# Designing a nanobody against a Nudix hydrolase domain

Our target is a Nudix hydrolase domain-containing protein from Hyphomicrobiales. The site pairs a beta strand, which offers backbone hydrogen bonds, with a neighbouring helix bearing both hydrophobic and charged side chains.

Here is the target: MVTSPPIIHGVSVICREHGRFLLVERGREPWKGWLAFPGGGRDAGETPQQAARRELLEETGLTAETLKHFATVDLSKDNGGTYAASYYLAVFRAHGVTGEARAADDAAAIVWLDLDEMAASQVTQSTLIVAREVARFEDGGAR

And here is our starting nanobody, 113 residues long: DVQLVESGGGLVQPGGSLRLSCAASESSSKNIRLAWYRQGPGEQRELVAVISDDGILIYADSVKGRFTISRDNAKNMVYLLMSNLRPEDTAVYYCNRDADDPWGQGTQVTVSS

Folding the sequences together gives this model.
């Protein structure tokens, strides 16, 4: 068979309020200094959802009542082939977000940007593309 | 300006495979975002898969691991390879650049024993 479930290497968490997405400044390569969704790699023994919840808390101090899987992103070719043959990112939409967002040790800053502001900022390309798809999903009547 | 025509649908048994095609007319030479959507009976049209202008691939959770979107720029084609098909995949499948653009006729996929 051509397909088996892809191995999820990393996670991202979408917190979106009033048309604005929560982004963090990356503290590590690749793309150090660029804005991206909260997220990171999975620790040993974690499900993707557990990793998403951990990364949101660690990087921003926020918690969410629900993390709903939105999509799987294949990043294998995005960064000029810098990933292994396949690198899959599970993207979760957060609901019931509580707490006061604060940058953690690995994130230098936290910002809330709408899509126009994101397009005009140093936001990683995969982040901007995914943000647009989330907006289409959440805002579209004819998705 | 760009016209998109879907094809490749049909009747298939559960567990089967199909490859859908989205043919672009003579159009811009640049890669554009293209996406597959589907609409089942009595349902809203939903996103299935996206290939971005930069080649990032995005899959709805319901189809990840079973469907693959790809592009052949030499032929101005975007494909959706569907494998391990299930009755719930029964729908009219559409390709489009953006949900605000006019929809084509689509191509019917029916998964039935």
């Amino acid at each position: 068979m051509v397909t088996s479930p892809p191995i999820i290497h990393g996670v991202s968490v979408i917190c979106r309020e009033h048309g604005r997405f929560l982004l963090v400044e990356r503290g590590r390569e690749p793309w150090k200094g660029w804005l991206a969704f909260p997220g990171g790699g999975r620790d040993a023994g974690e499900t993707p959802q557990q990793a998403a919840r951990r990364e949101l808390l660690e990087e921003t101090g926020l918690t969410a009542e629900t993390l709903k899987h939105f999509a799987t992103v294949d990043l294998s070719k995005d960064n000029g082939g810098t990933y292994a043959a396949s690198y899959y990112l599970a993207v979760f939409r957060a609901h019931g977000v509580t707490g006061e967002a604060r940058a953690a040790d690995d994130a230098a800053a936290i910002v809330w940007l709408d899509l126009d502001e994101m397009a005009a900022s140093q936001v990683t390309q995969s982040t901007l593309i995914v943000a647009r798809e989330v907006a289409r999903f959440e805002d579209g009547g004819a998705r | 300006d760009v016209q998109l025509v879907e094809s490749g649908g049909g009747l298939v048994q559960p567990g089967g495979s199909l490859r859908l095609s989205c043919a672009a007319s003579e159009s811009s030479s640049k890669n554009i975002r293209l996406a597959w959507y589907r609409q089942g009976p009595g349902e809203q049209r939903e996103l299935v898969a996206v290939i971005s202008d930069d080649g990032i691939l995005i899959y709805a959770d319901s189809v990840k691991g079973r469907f693959t979107i790809s592009r052949d720029n030499a032929k101005n084609m975007v494909y959706l390879l569907m494998s391990n098909l299930r009755p719930e995949d029964t729908a009219v499948y559409y390709c489009n650049r953006d949900a605000d653009d006019p929809w084509g006729q689509g191509t019917q996929v029916t998964v039935s024993s």

We number each chain sequentially, without an antibody scheme. Every structure, and every verdict on whether a substitution helps or hurts, is computed rather than measured. Each round starts from the best design so far, which we call the parent.

## Round 1: L57I+D98G

We begin with L57 in CDR2, which rests against target D74 and pairs with its backbone, and D98 in CDR3, which grazes target R136. It seems that L57I+D98G, placed in the parent, is inconsequential for predicted binding, so we keep the starting design.

I57 retains both contacts. The backbones of binder G98 and D101 now hydrogen-bond to target R143, and binder I58 meets target E133, without evident benefit.

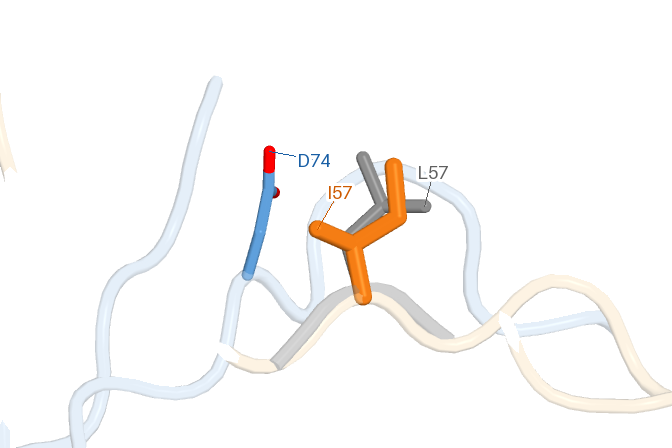
L57I beside target D74, with the old side chain gray, the new one orange and the target's residues blue. Dashes in these pictures mark polar contacts in a single prediction; the discussion ignores those that don't recur across predictions.

## Round 2: S28T+D100G

Neither S28 in CDR1 nor D100 in CDR3 touches the target consistently. Carrying S28T+D100G, the binder is improved in predicted binding and becomes our parent.

The new residues make no lasting contact either, so contacts don't explain the gain. Glycine may let CDR3 bend differently, but we cannot credit either substitution alone.

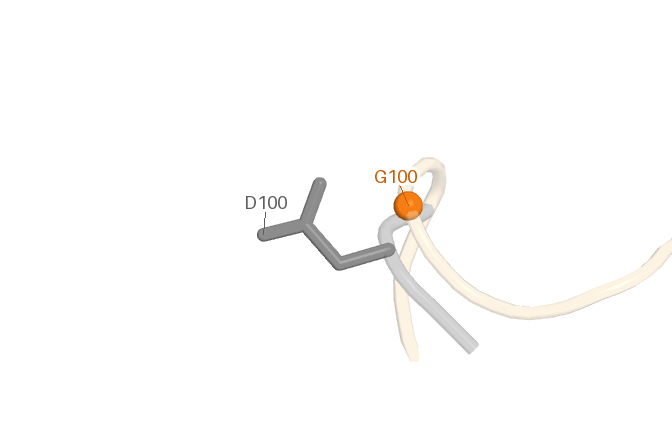
D100G, with no target residue near enough to draw.

## Round 3: V50P

V50, in CDR2, lies against E133 on the target helix. When V50P is introduced, modelled binding is greatly weakened, and valine stays.

The variant has no reliable placement on the target. Proline lacks a backbone NH and suits strands poorly, so it probably distorts the support for CDR2.

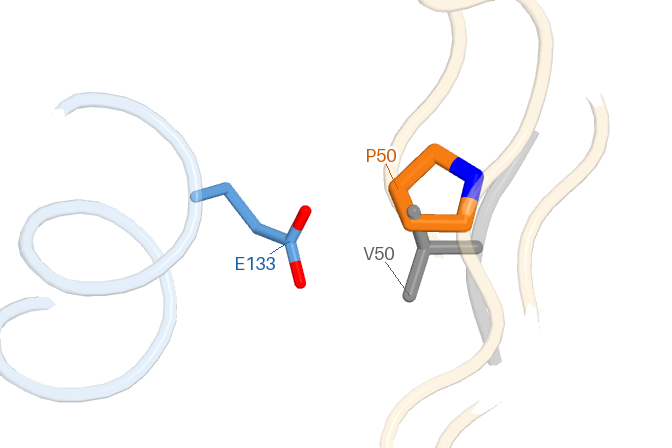
V50P beside target E133.

## Round 4: D98W

In this parent, the binder's D98 forms a salt bridge with target R136. D98W appears highly unfavorable to predicted binding, and we drop it.

No convincing complex emerges. Tryptophan gives up the charge pairing, and its large ring may not fit against the helix.

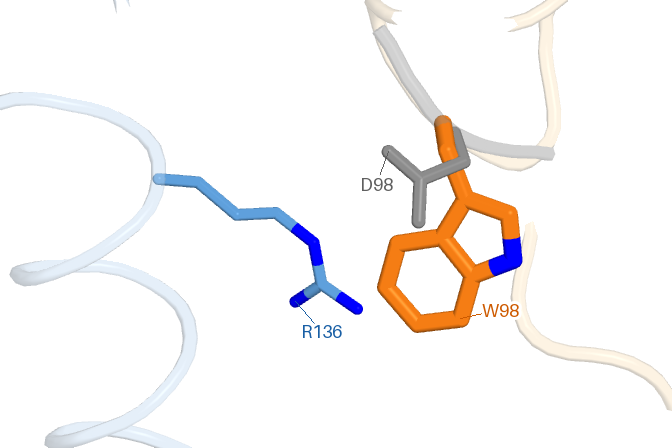
D98W laid onto the parent's pose, with target R136.

## Round 5: I58M

I58, in CDR2, contacts V73 on the target strand. With I58M, the binder is about unchanged in computed binding, so isoleucine stays.

Methionine reaches target F70, V130 and E133 as well as V73. However, binder L57 loses its packing against target D74, and binder D61 its hydrogen bond to target H69. The gains and losses plausibly cancel.

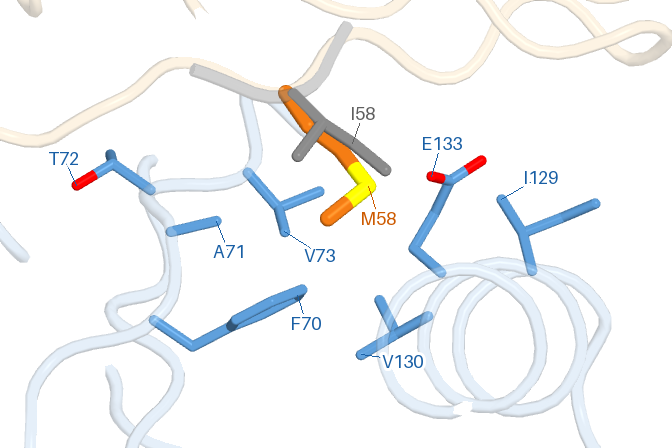
I58M among target F70, V73, I129, V130 and E133.

## Round 6: L57I

Now we take L57I alone, at the leucine that leans on target D74 and bonds to its backbone. When it enters the parent, predicted binding is weakened, so we keep leucine.

I57 preserves both contacts, but neighbouring I56 loses touch with target S126. Branching closer to the backbone may nudge this stretch of CDR2. Round 1 had another parent and a second substitution, either of which could have hidden the cost.

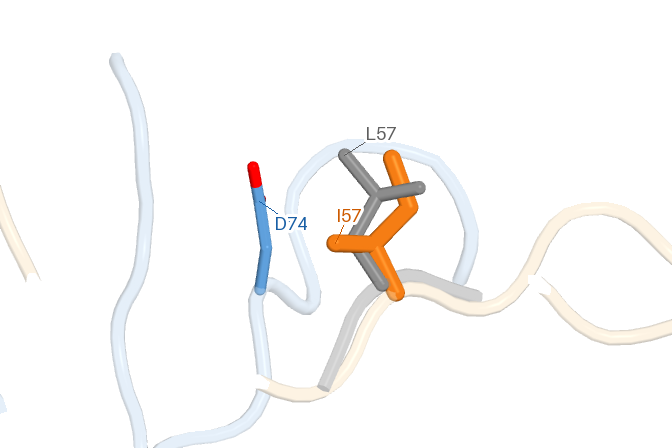
L57I next to target D74.

## Round 7: R33N

R33, in CDR1, makes a salt bridge with target E133 while pressing against target R136, another positive charge. It seems that R33N is favorable to predicted binding, and we carry it forward.

N33 only brushes target Q125 and I129, but the whole nanobody shifts. In its framework, Y37 now packs against and hydrogen-bonds to target E133, and Q44 bonds to the backbone of target F137. Binder S52 and D54 give up their holds on target I129 and Q125. Removing a long, repelled side chain probably allows a better seat on the helix, even at the price of a salt bridge.

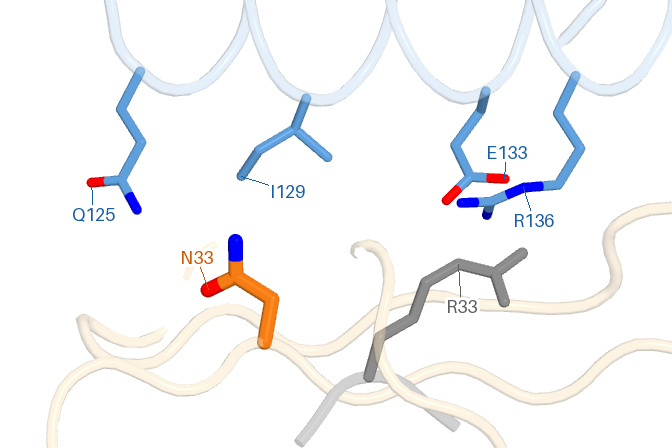
R33N with target Q125, I129, E133 and R136.

## Round 8: D54N+D98G

D54, in CDR2, now skims target K77, D78 and Q125, while binder D98 has a backbone hydrogen bond to target R136. Carrying D54N+D98G, the binder is severely impaired in modelled binding, and the parent stands.

Yet N54 hydrogen-bonds to target D78, N79 and Q125, and binder S52 also reaches Q125. Meanwhile G98 scarcely meets R136, and framework Q44, L47 and S83 lose contacts with target F137, F70 and M1. The new bonds may come at the expense of the framework's fit, though we cannot say which substitution is responsible.

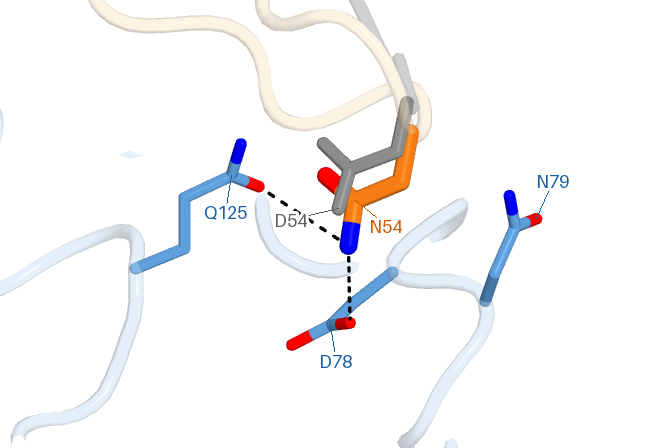
D54N with target D78, N79 and Q125.

## Round 9: D98S

We return to binder D98, with its backbone bond to target R136. When D98S is introduced, computed binding is improved, giving us a new parent.

S98 hydrogen-bonds to target E133, while binder S83 leaves target M1. A small, neutral hydroxyl probably suits this spot because it can donate a bond to a glutamate that aspartate would repel.

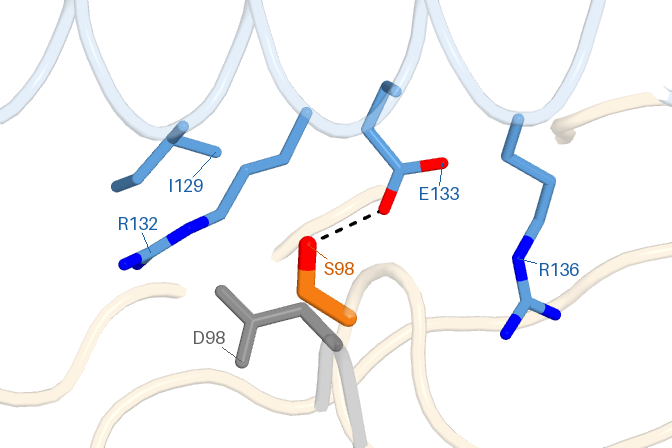
D98S with target I129, R132, E133 and R136.

## Round 10: Y59H

Y59, in CDR2, pairs backbone to backbone with target T72. Y59H seems to matter little for predicted binding, and we retain tyrosine.

Histidine keeps that bond, and binder D61 gains a backbone bond with target F70. The pairing likely depends little on this side chain.

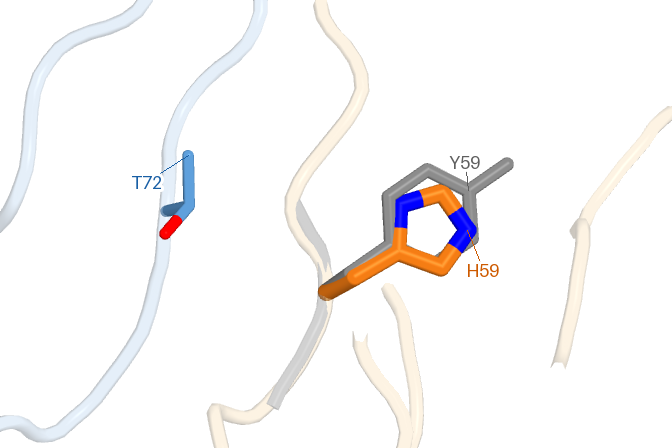
Y59H beside target T72.

## Round 11: I58Y

The binder's I58 now sits against target V73 and I129, between strand and helix. Bearing I58Y, the binder is sharply impaired in predicted binding, so we set it aside.

We get no trustworthy pose. A space that accepts isoleucine or flexible methionine may be too tight for a rigid ring with a polar tip.

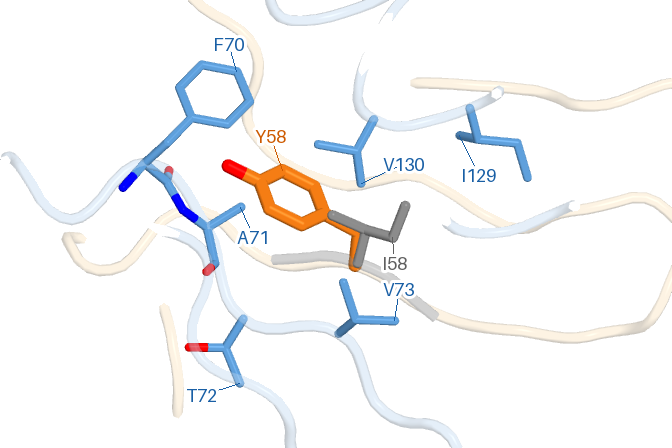
I58Y laid onto the parent's pose, near target F70, V73, I129 and V130.

## Round 12: L57K+A99D

Binder L57 pairs with the backbone of target D74. A99, in CDR3, nestles against target R132 and makes backbone hydrogen bonds to E133 and R136. When L57K+A99D is introduced, binding is predicted to weaken, and we keep neither.

K57 holds the pairing, but D99 only grazes R136. Binder D101 loses its salt bridge to that arginine, although binder S98 gains a backbone bond to it. The losses suggest a disturbed CDR3, without isolating A99D as the cause.

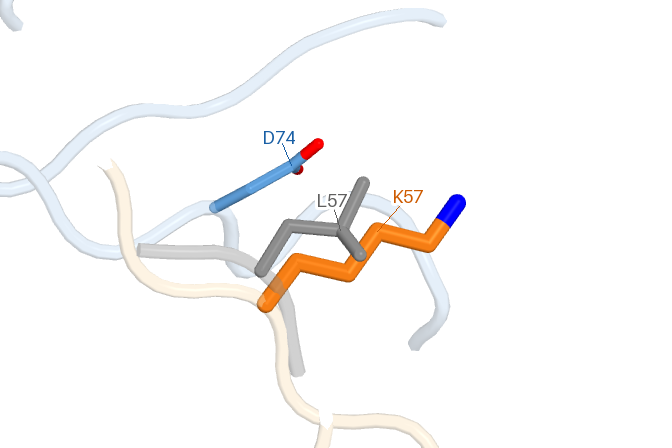
L57K beside target D74.

## Round 13: Y59T

Next, threonine replaces binder Y59, the backbone partner of target T72. Placed in the parent, Y59T appears inconsequential for modelled binding, so tyrosine remains.

The bond survives without any ring, which supports the idea that the backbone does the work here.

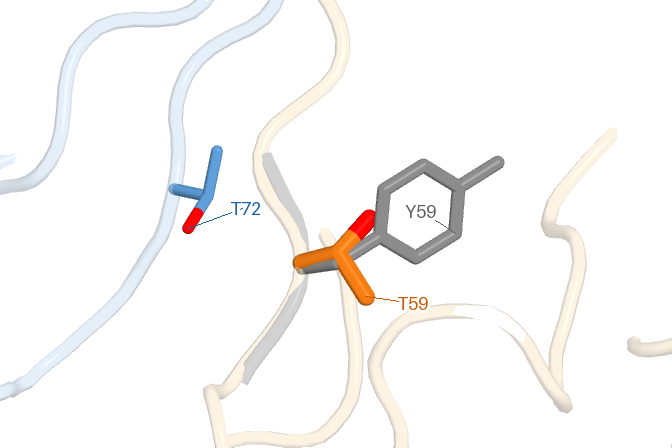
Y59T beside target T72.

## Round 14: D54E+I58Y

In CDR2, D54 lightly touches target K77 and Q125, and I58 rests on target V73 and I129. Carrying D54E+I58Y, the binder falls far below the parent in predicted binding, and we discard it.

No dependable pose appears. I58Y did the same alone and is probably sufficient, so we learn little about D54E.

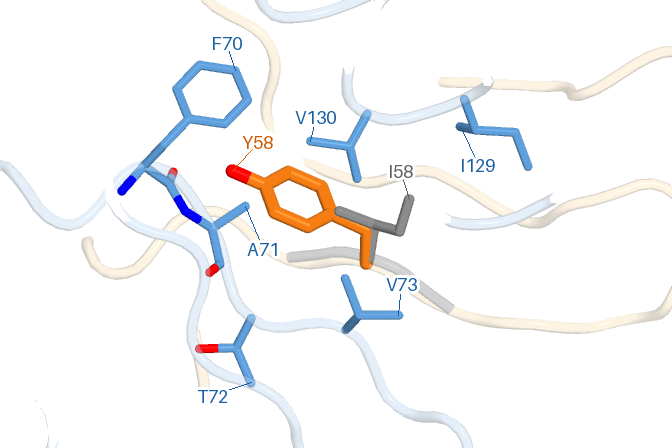
I58Y in the double variant, laid onto the parent's pose near target F70, V73, I129 and V130.

## Round 15: N33K+S98I

In this parent, N33 hydrogen-bonds to target Q125 and contacts I129, while binder S98 bonds to target E133. When N33K+S98I is introduced, computed binding is drastically weakened, and the parent stays.

The variant cannot be placed with confidence. Lysine restores a long positive side chain, and isoleucine trades a hydroxyl for bulk. Either could spoil the fit.

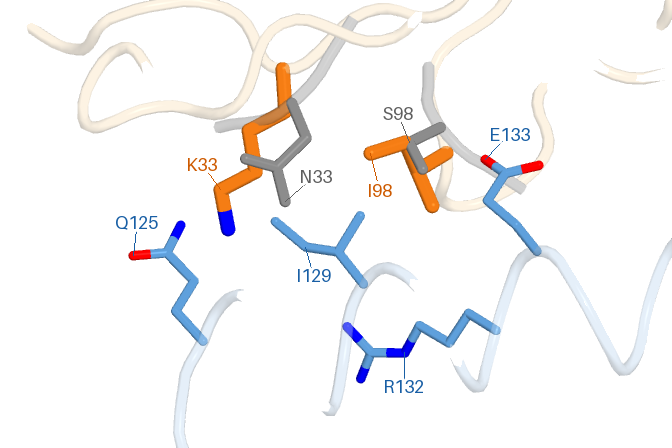
N33K+S98I laid onto the parent's pose, with target Q125, I129, R132 and E133.

## Round 16: A99R

Binder A99 lies against target R132, with backbone bonds to E133 and R136. It seems that A99R is strongly unfavorable to predicted binding, so we keep alanine.

R99 hardly touches R136, which also loses its backbone bond from binder G100 and its salt bridge with binder D101. Charge repulsion may contribute, but the aspartate variant lost similar contacts, suggesting that small size matters here.

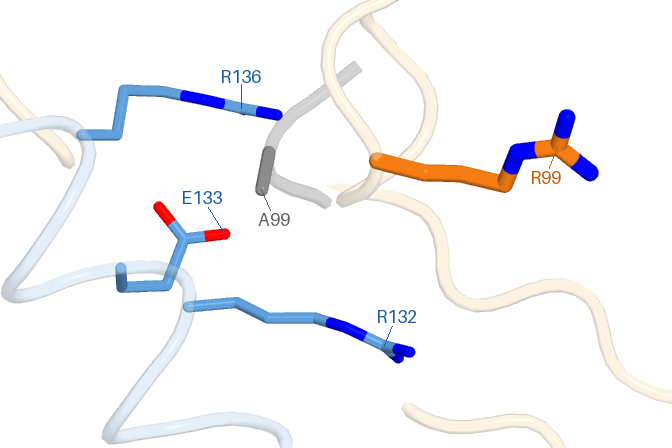
A99R with target R132, E133 and R136.

## Round 17: I32V+D54G

I32, in CDR1, has no persistent target contact, and binder D54 just brushes target K77 and Q125. Carrying I32V+D54G, the binder is essentially unchanged in expected binding, and we keep the parent.

V32 and G54 engage the target as little as their predecessors, so there was probably little to lose.

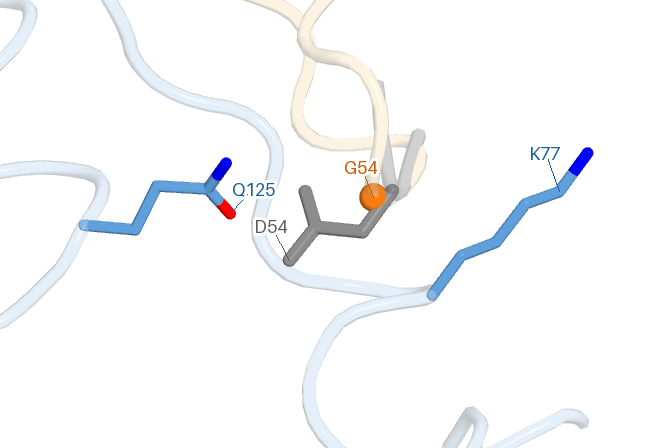
D54G near target K77 and Q125.

## The resulting design

Our best design comes from round 9 and carries S28T+R33N+D98S+D100G. Its predicted binding is far better than the start's, and its interface is modelled with confidence.

Here is its sequence: DVQLVESGGGLVQPGGSLRLSCAASESTSKNINLAWYRQGPGEQRELVAVISDDGILIYADSVKGRFTISRDNAKNMVYLLMSNLRPEDTAVYYCNRSAGDPWGQGTQVTVSS

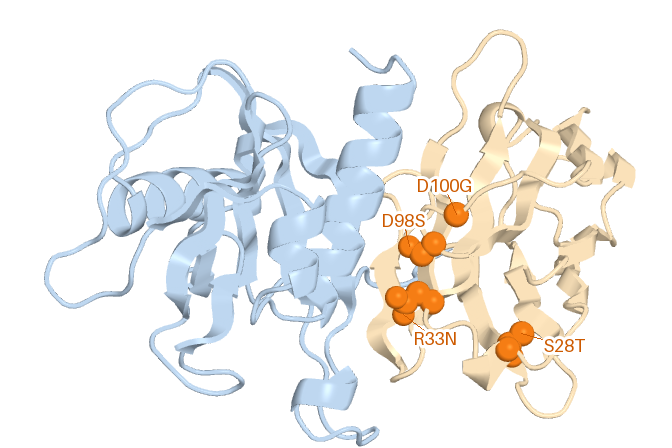
The whole final complex, with the target pale blue, the binder pale orange and side chains that differ from the start as orange spheres.

## What this target wants

Along the target strand, the predictions favor backbone pairing from binder positions 57 and 59. Position 59 accepts tyrosine, histidine or threonine, while 57 prefers leucine to isoleucine. Between them, 58 needs a nonaromatic hydrophobic side chain, such as isoleucine or methionine.

Against the target helix, they favor compact, neutral binder residues: asparagine at 33, serine at 98 and alanine at 99. These appear to let binder G100 and D101 engage target R136, with binder V50 resting on target E133. The framework also contributes through Y37, Q44, L47, D61, K64 and W103, though we have not varied these.

The predictions argue against proline at 50, tyrosine at 58, long positive side chains at 33 or 99, and bulk at 98. They also caution against simply adding contacts, since a gain in one loop can come with losses across the rest of the interface.